# Redesigning a minibinder against flavin reductase

Target, flavin reductase: MTLDFIRLQKSNVSTAINLGYKLEEIYDMTDDPAVKAALAELAEDIYEDITGIYDEIEGEIEGVYNAMDR

Starting minibinder: SSEEELEIVRDFQESKREVREEIDELIESVRKNGSEEDLEELFKIVENYLRKATEAAKYYLREVKEIFPGNEEIQEKVDEFLEELEV

Modelled complex:
């Protein structure tokens, strides 16, 4: 249980990055401005919102991990 | 349709705004306490949010196929991504 948050963090970041990448690839393939705007908005929200949260507290995450290691 | 797809994505984004407020409270608790329990709770909420975001993306990708039915490149790439997202 204790190490599950580390696995969850890595899994969540990977999921967000991969999902954003897929949406951006379809974005690049489409020419409809409304579709492009919707894909970009969703990709930005998923990728940057989630990975930004983890970047924001990266030091706190590292600190908890180091305390567990003791 | 294009309008229906955008409405679904918009509704999802309104829902996540409410979840974001809960996430912000947990971030502050983690910063204050460094608690393993708070960090695990935060990441479980993020996991759940990503699950919902993935379902919204899959739904929108299926609608993109309907918007571009004659574009074989889009059809094939979307099908590839939908298959990858099923795992």
């Amino acid at each position: 249980m204790t190490l599950d948050f580390i696995r969850l963090q890595k899994s969540n970041v990977s999921t967000a990055i991969n999902l954003g990448y897929k949406l951006e690839e379809i974005y690049d393939m489409t020419d409809d401005p409304a579709v492009k705007a919707a894909l970009a908005e969703l990709a930005e929200d998923i990728y940057e919102d989630i990975t930004g949260i983890y970047d924001e507290i990266e030091g706190e995450i590292e600190g908890v991990y180091n305390a567990m290691d003791r | 349709s294009s309008e229906e797809e955008l409405e679904i994505v918009r509704d999802f984004q309104e829902s996540k705004r409410e979840v974001r407020e809960e996430i912000d409270e947990l971030i502050e608790s983690v910063r204050k306490n460094g608690s393993e329990e708070d960090l695990e709770e935060l990441f479980k909420i993020v996991e759940n949010y990503l699950r919902k975001a993935t379902e919204a993306a899959k739904y929108y990708l299926r609608e993109v196929k309907e918007i571009f039915p004659g574009n074989e490149e889009i059809q094939e790439k979307v099908d590839e991504f939908l298959e990858e997202l099923e795992v």

All structures and binding outcomes here came from computation rather than experiment.

## Glu36→Arg, Glu40→Tyr, Glu47→Ala and Phe81→Trp

The design with these replacements was predicted to bind far worse than the start. Binder Glu36 had rested against target Val64 and Met68, and binder Phe81 against target Lys22, Glu25 and Ile26, while the other two glutamates only grazed the surface. The charge reversal or the larger ring may have fitted poorly, but no reliable pose emerged to show which.

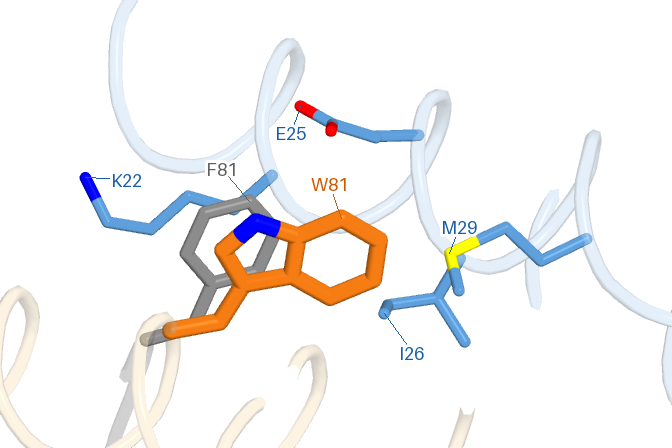
Phe81→Trp overlaid on the earlier pose, with the old side chain gray, the new one orange, and target Lys22, Glu25, Ile26 and Met29 blue. The close-ups each come from a single predicted structure, whose polar contacts are dashed; the text counts only contacts that most of the models share.

## Gln13→Lys and Phe43→Gly

Predicted binding was far worse than the start's with this pair, and the binder's placement became uncertain. Binder Phe43 had touched target Phe5, Leu8, Gln9, Tyr54 and Ile61. Glycine would leave that largely hydrophobic patch uncovered and also tends to loosen helices. This seemed a likelier cause than placing lysine beside the target's acidic Glu41.

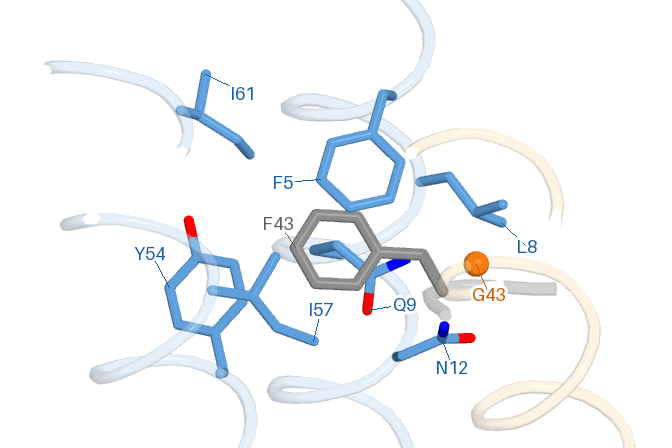
Phe43→Gly among target Phe5, Leu8, Tyr54 and Ile61.

## Lys16→Asn, Val46→Tyr, Tyr49→Glu and Val64→Phe

Together, these replacements were expected to make binding far worse than at the start. Binder Lys16 had formed a salt bridge with target Asp45, which neutral asparagine cannot do. Glutamate brought charge to where binder Tyr49 had met target Ile50, and two small valines became bulky rings. Without a dependable pose, each remained a possible cause.

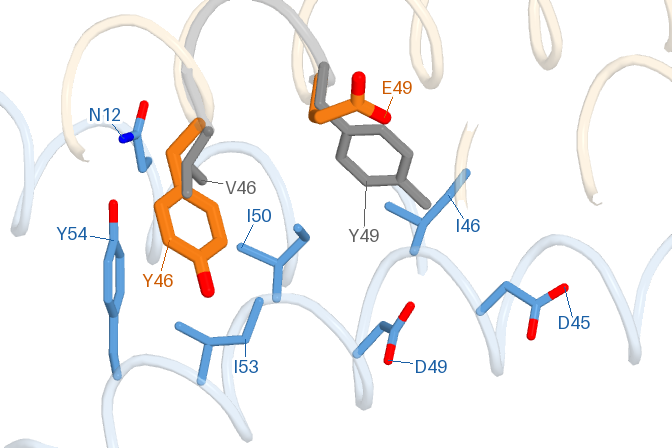
Val46→Tyr and Tyr49→Glu overlaid on the earlier pose, near target Asn12, Asp49 and Ile50.

## Ser2→Glu, Ile27→Leu, Tyr49→Met and Leu85→Lys

This design was modelled to bind far worse than the start, and its contacts could not be established. Binder Ser2 had lacked a steady partner, but the other three residues had covered hydrophobic surface, including target Ile53, Ile57, Ile50 and Leu19. Reshaping several such contacts while adding charge may have disrupted the fit.

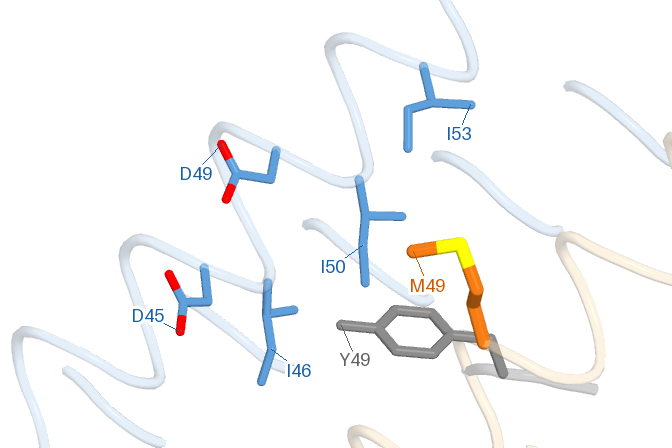
Tyr49→Met beside target Ile46, Asp49 and Ile50.

## Leu39→Ile, Glu47→Leu, Ile67→Leu and Glu73→Ala

The prediction for this set was worse binding than the start. Binder Leu39 had reached target Phe5, Ile61 and Val64, whereas isoleucine, which branches nearer the backbone, kept only Ile61. Binder Leu67 and Ala73 merely brushed their predecessors' partners, target Val35 and Met29. Closer contact between binder Leu47 and target Asn12 apparently did not compensate.

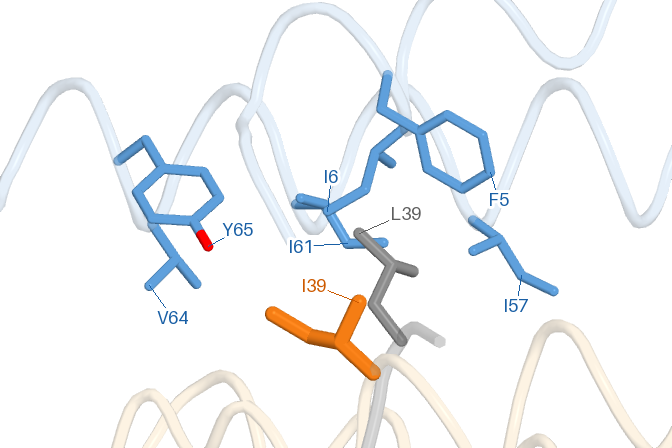
Leu39→Ile near target Phe5, Ile61 and Val64.

## Glu40→Asp and Glu47→Met

Computed binding became far worse with these two replacements, so the start remained the running best. Both binder glutamates had only skimmed the target, around its Leu8, and the new design had no trustworthy pose. The contacts did not explain so large a loss.

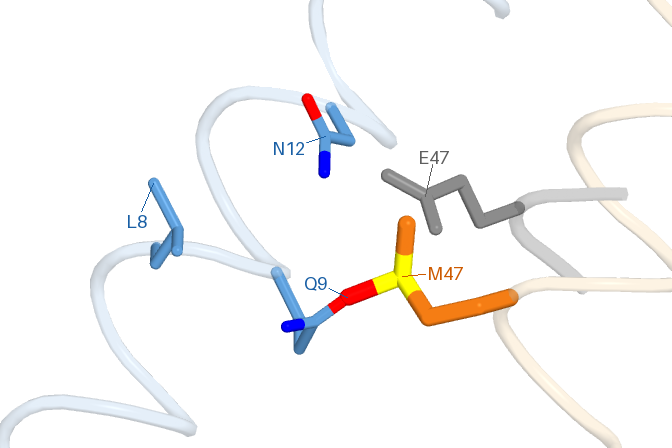
Glu47→Met beside target Leu8, Gln9 and Asn12.

## Ser2→Val, Glu5→Met, Val9→Ile and Gln13→Lys

This design was predicted to bind better than the start and became the running best, carrying all four replacements forward. Binder positions 2, 5 and 9 had made no steady contact. Now binder Val2 met target Ala34 and Val35, binder Met5 lay against target Val35, Ala38 and Leu39, and binder Ile9 reached target Glu41 and Leu42. Binder Lys13 formed a salt bridge with target Glu41, which glutamine had simply touched.

Extending the hydrophobic face of the binder's first helix and adding a charge pair probably helped, although no single replacement could be credited. Lysine's presence here also suggested that Phe43→Gly had caused the earlier pair's loss.

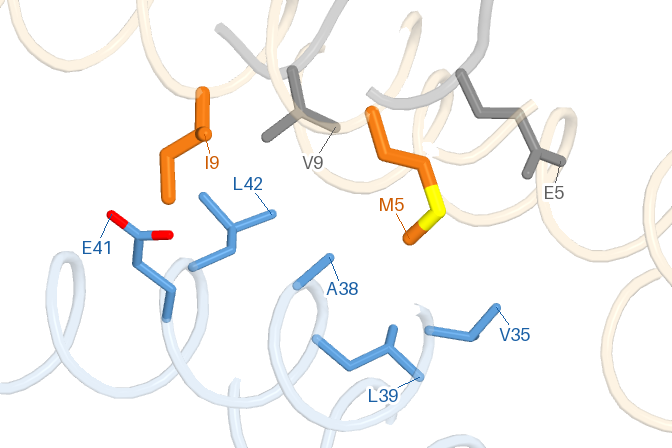
Glu5→Met and Val9→Ile alongside target Val35, Ala38, Leu39, Glu41 and Leu42.

## Phe43→Lys and Leu50→Thr

Against the new running best, this pair gave far worse predicted binding and no credible pose. Lysine put a charge where binder Phe43 had nestled among hydrophobic side chains. Threonine was shorter and more polar than binder Leu50, which had spanned target Asn12, Thr15, Ala16 and Ile50. Both plausibly weakened nonpolar packing.

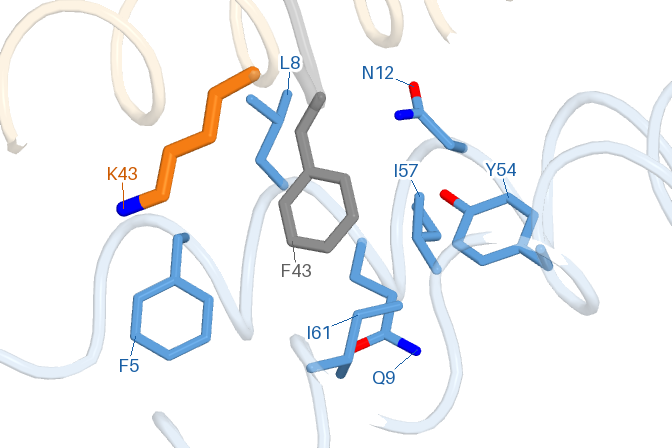
Phe43→Lys overlaid on the earlier pose, among target Phe5, Leu8, Ile57 and Ile61.

## Phe68→Leu and Leu85→Gln

These replacements left the design far worse than the running best in modelled binding. Phe68, in a binder loop, had covered target Thr30 and Val35, while binder Leu85 had leaned on target Lys22. Losing the ring or making position 85 polar could have loosened those contacts, though the new arrangement was unresolved.

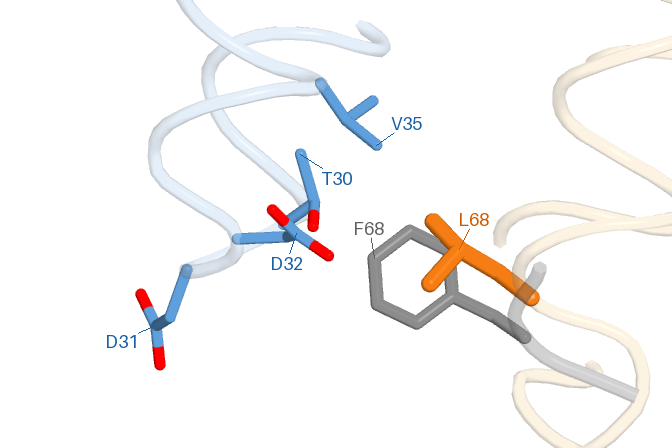
Phe68→Leu near target Thr30, Asp32 and Val35.

## Phe12→Ala, Lys13→Tyr, Val46→Ser and Thr54→Phe

Binding was expected to be far worse for this design than for the running best. Alanine and serine removed bulk that had met target Leu42, Ile46, Asn12 and Ile53. Tyrosine could not keep the salt bridge to target Glu41, and phenylalanine may have crowded target Leu19. The pose was too uncertain to distinguish these explanations.

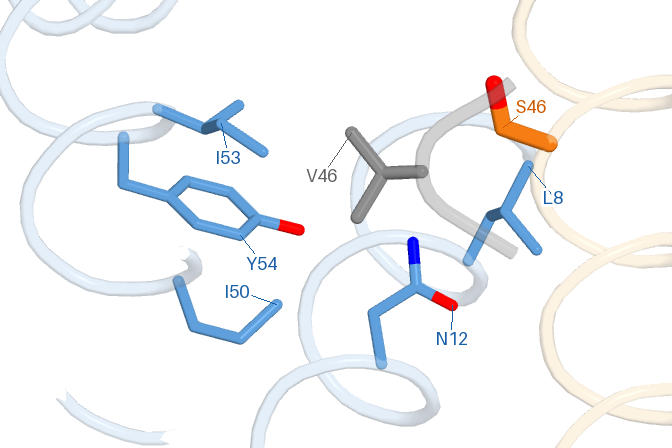
Val46→Ser overlaid on the earlier pose, near target Asn12, Ile53 and Tyr54.

## Met5→Phe, Arg31→Glu, Ile74→Glu and Val78→Phe

This combination was computed to bind far worse than the running best and could not be placed reliably. Binder Arg31 had lain against target Glu60, where glutamate risked repulsion, and binder Ile74 against the nonpolar target Met29. The two rigid rings may also have been too large for the spaces beside target Ala38 and Ile26.

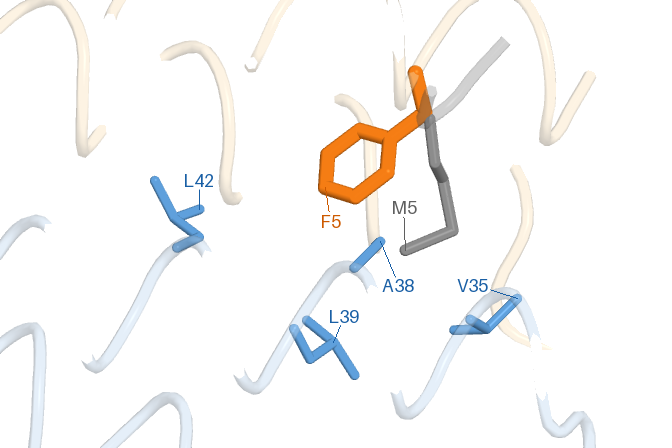
Met5→Phe beside target Val35, Ala38 and Leu39.

## Lys13→Met, Arg20→Val, Phe43→Asn and Glu84→Thr

Far worse binding than the running best was predicted for these replacements. Binder Lys13, Arg20 and Glu84 had formed salt bridges with target Glu41, Glu56 and Lys22, respectively, and all became neutral. A small polar amide also replaced the binder's Phe43 ring. Either kind of loss could have mattered, and no clear pose was found.

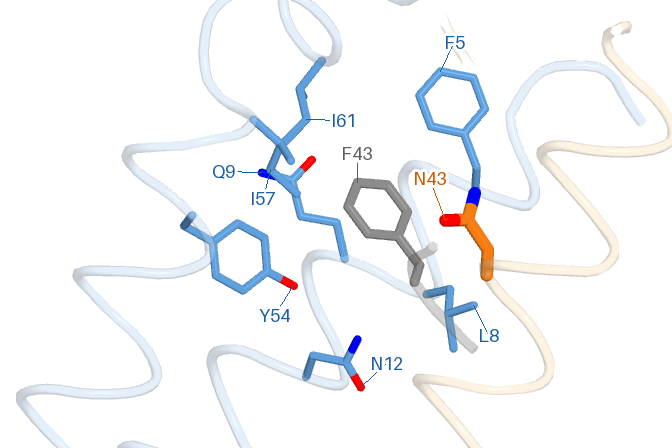
Phe43→Asn overlaid on the earlier pose, among target Phe5, Leu8, Tyr54 and Ile61.

## Val2→Ala and Phe43→Thr

With both side chains shortened, the design was modelled to bind far worse than the running best, in an uncertain orientation. Alanine offered less surface to target Ala34 and Val35, and threonine probably could not fill the ring's place. Every design lacking binder Phe43 had fared badly, though each carried other replacements too.

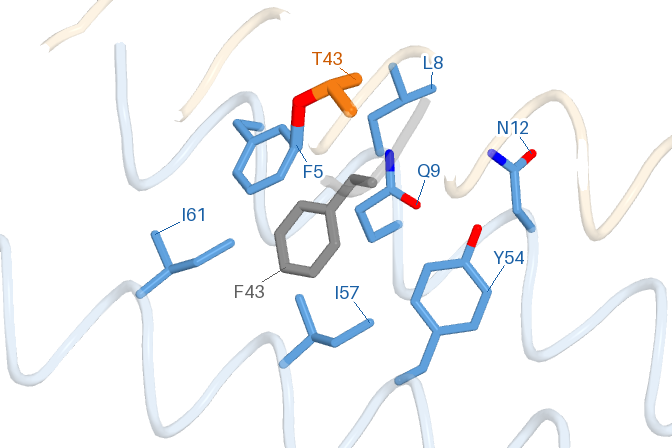
Phe43→Thr among target Phe5, Leu8, Ile57 and Ile61.

## Asp24→Ile, Val30→Ala, Tyr60→Lys and Phe81→Leu

This set made expected binding far worse than the running best's. Binder Tyr60 had hydrogen-bonded to the backbone of target Ala38 and covered target Leu39 and Leu42, a role lysine was unlikely to fill. Smaller residues at binder positions 30 and 81 may also have lost contact with target Glu60 and Ile26, but the new interface remained undefined.

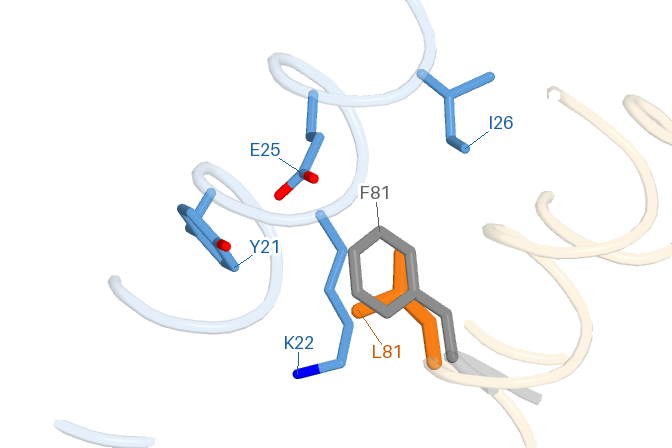
Phe81→Leu overlaid on the earlier pose, beside target Lys22, Glu25 and Ile26.

## Leu50→Val, Ile74→Tyr, Lys77→Leu and Val78→Ile

The resulting design was predicted to bind far worse than the running best and lacked a convincing pose. Three replacements reshaped the binder's third helix where it met target Ile26 and Met29, one of them removing the salt bridge to target Glu25. Valine may also have fallen short of the surface around target Ala16.

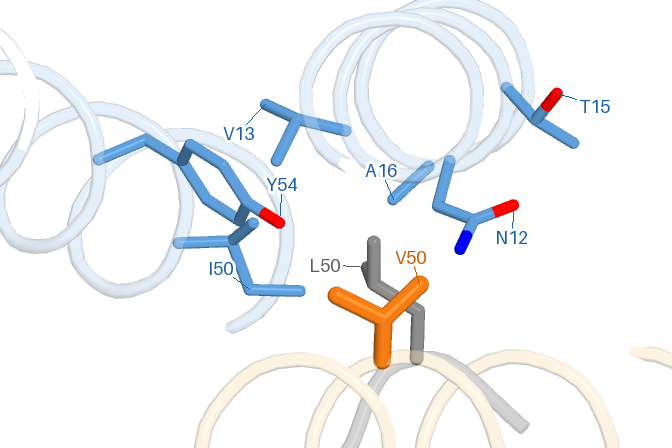
Leu50→Val near target Asn12, Thr15, Ala16 and Ile50.

## Phe12→Tyr and Ile27→Leu

Better binding than the running best was predicted for this pair, and both replacements were carried forward. Binder Phe12 had touched target Leu42 and Ile46. Tyrosine kept the first of these contacts and hydrogen-bonded to target Asp45, plausibly suiting a boundary between nonpolar and acidic surface. Binder Leu27 retained target Ile57 while trading target Glu56 for Glu60.

The gain came despite binder Phe43 losing contact with target Tyr54 and its backbone hydrogen bond to target Asn12. Neither replacement was tested alone.

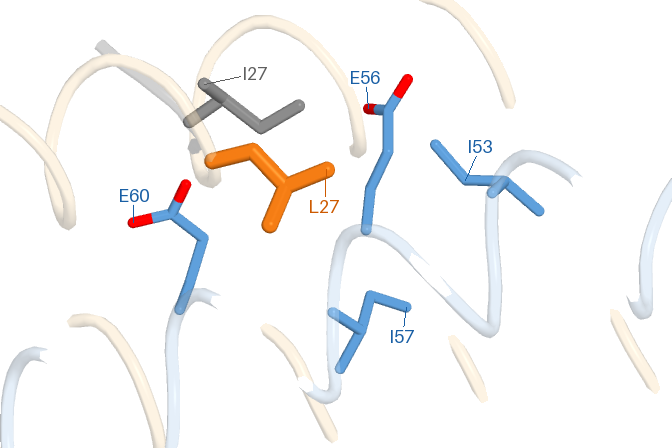
Ile27→Leu beside target Ile53, Glu56, Ile57 and Glu60.

## Ile9→Val, Ile23→Val, Leu50→Met and Tyr60→Met

Compared with the updated running best, this design was computed to bind far worse. Binder Val9 lost target Leu42, and binder Val23 scarcely reached target Ile53. Binder Met60 touched target Leu23 and Leu42 but gave up tyrosine's hydrogen bond, and the bond from binder Tyr12 also disappeared. These losses seemingly outweighed gains such as binder Met50 reaching target Ile50.

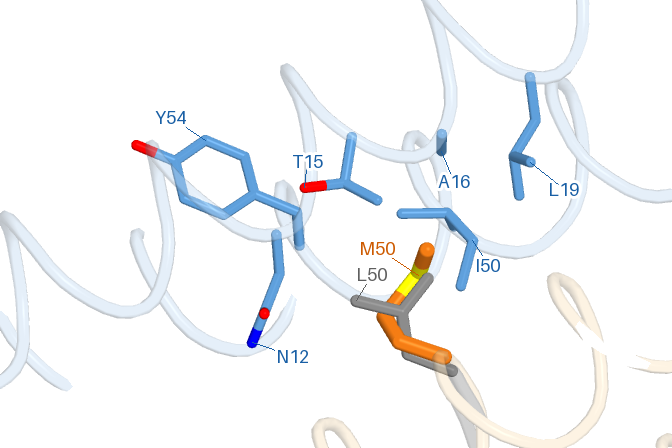
Leu50→Met near target Asn12, Thr15, Ala16 and Ile50.

## Ile23→Val and Leu39→Val

Removing one carbon from each side chain made predicted binding far worse than the running best's. Binder Val23 no longer held target Ile53, and binder Val39 kept target Ile61 but lost target Phe5 and Val64, as isoleucine had. The hydrogen bond from binder Tyr12 was lost too. Reach appeared to matter here as well as hydrophobicity.

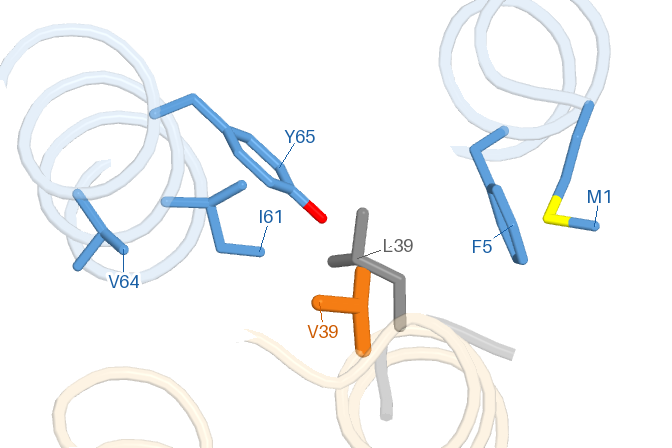
Leu39→Val near target Phe5, Ile61 and Val64.

## Ile9→Ala, Tyr49→Phe, Ala57→Leu and Tyr60→Thr

This design was expected to bind worse than the running best. Binder Ala9 kept its partners, and binder Leu57 gained packing against target Leu19, Lys22 and Leu23. However, binder Phe49 lacked the hydroxyl for hydrogen bonding to target Asp49, while binder Thr60 lost the bond to target Ala38 and made only glancing contact. The salt bridge to target Glu41 also vanished, so the added packing was probably insufficient.

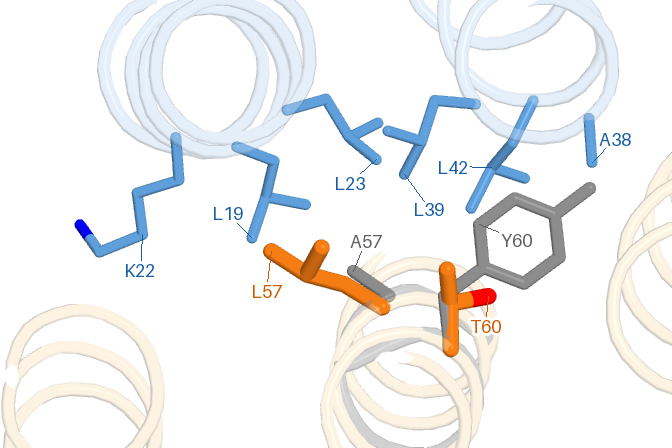
Tyr60→Thr and Ala57→Leu among target Leu19, Leu23, Ala38 and Leu42.

## The final design

The overall best design combined Ser2→Val, Glu5→Met, Val9→Ile, Phe12→Tyr, Gln13→Lys and Ile27→Leu, and was predicted to bind far better than the start, with a confidently modelled interface.

Final sequence: SVEEMLEIIRDYKESKREVREEIDELLESVRKNGSEEDLEELFKIVENYLRKATEAAKYYLREVKEIFPGNEEIQEKVDEFLEELEV

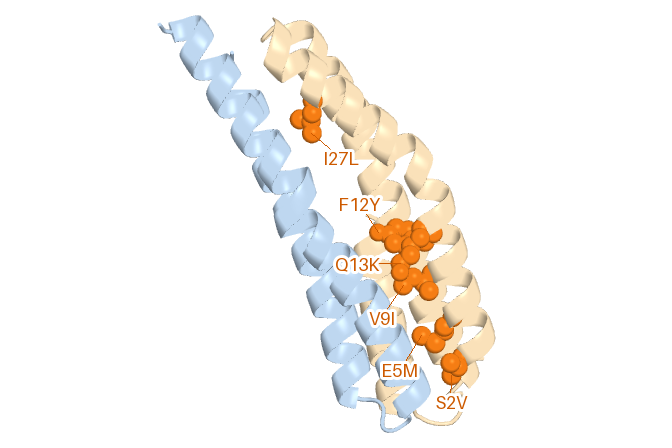
The final complex, with the target pale blue, the binder pale orange and side chains that differ from the start as orange spheres.

## What this target wanted from a binder

The predictions favored a long hydrophobic face with side chains large enough to reach the target. On the binder's first helix, that meant Val2, Met5 and Ile9 along the target stretch from Ala34 to Leu42, with Ile23 and Leu27 farther along. Elsewhere on the binder, they favored leucines at 39 and 50 and phenylalanines at 68, 81 and especially 43.

Where nonpolar surface met a hydrogen-bond acceptor, the favored residue was tyrosine: binder Tyr12, Tyr49 and Tyr60 bonded to target Asp45, Asp49 and the Ala38 backbone, respectively. Complementary charges completed the modelled interface, with binder Lys13, Lys16, Arg31 and Lys77 facing target acids and binder Glu84 facing target Lys22.

The predictions disfavored designs that shortened hydrophobic contacts, placed charged or small polar residues in them, or removed these hydrogen bonds and salt bridges. Because replacements always came in groups, these patterns were better supported than any single residue choice.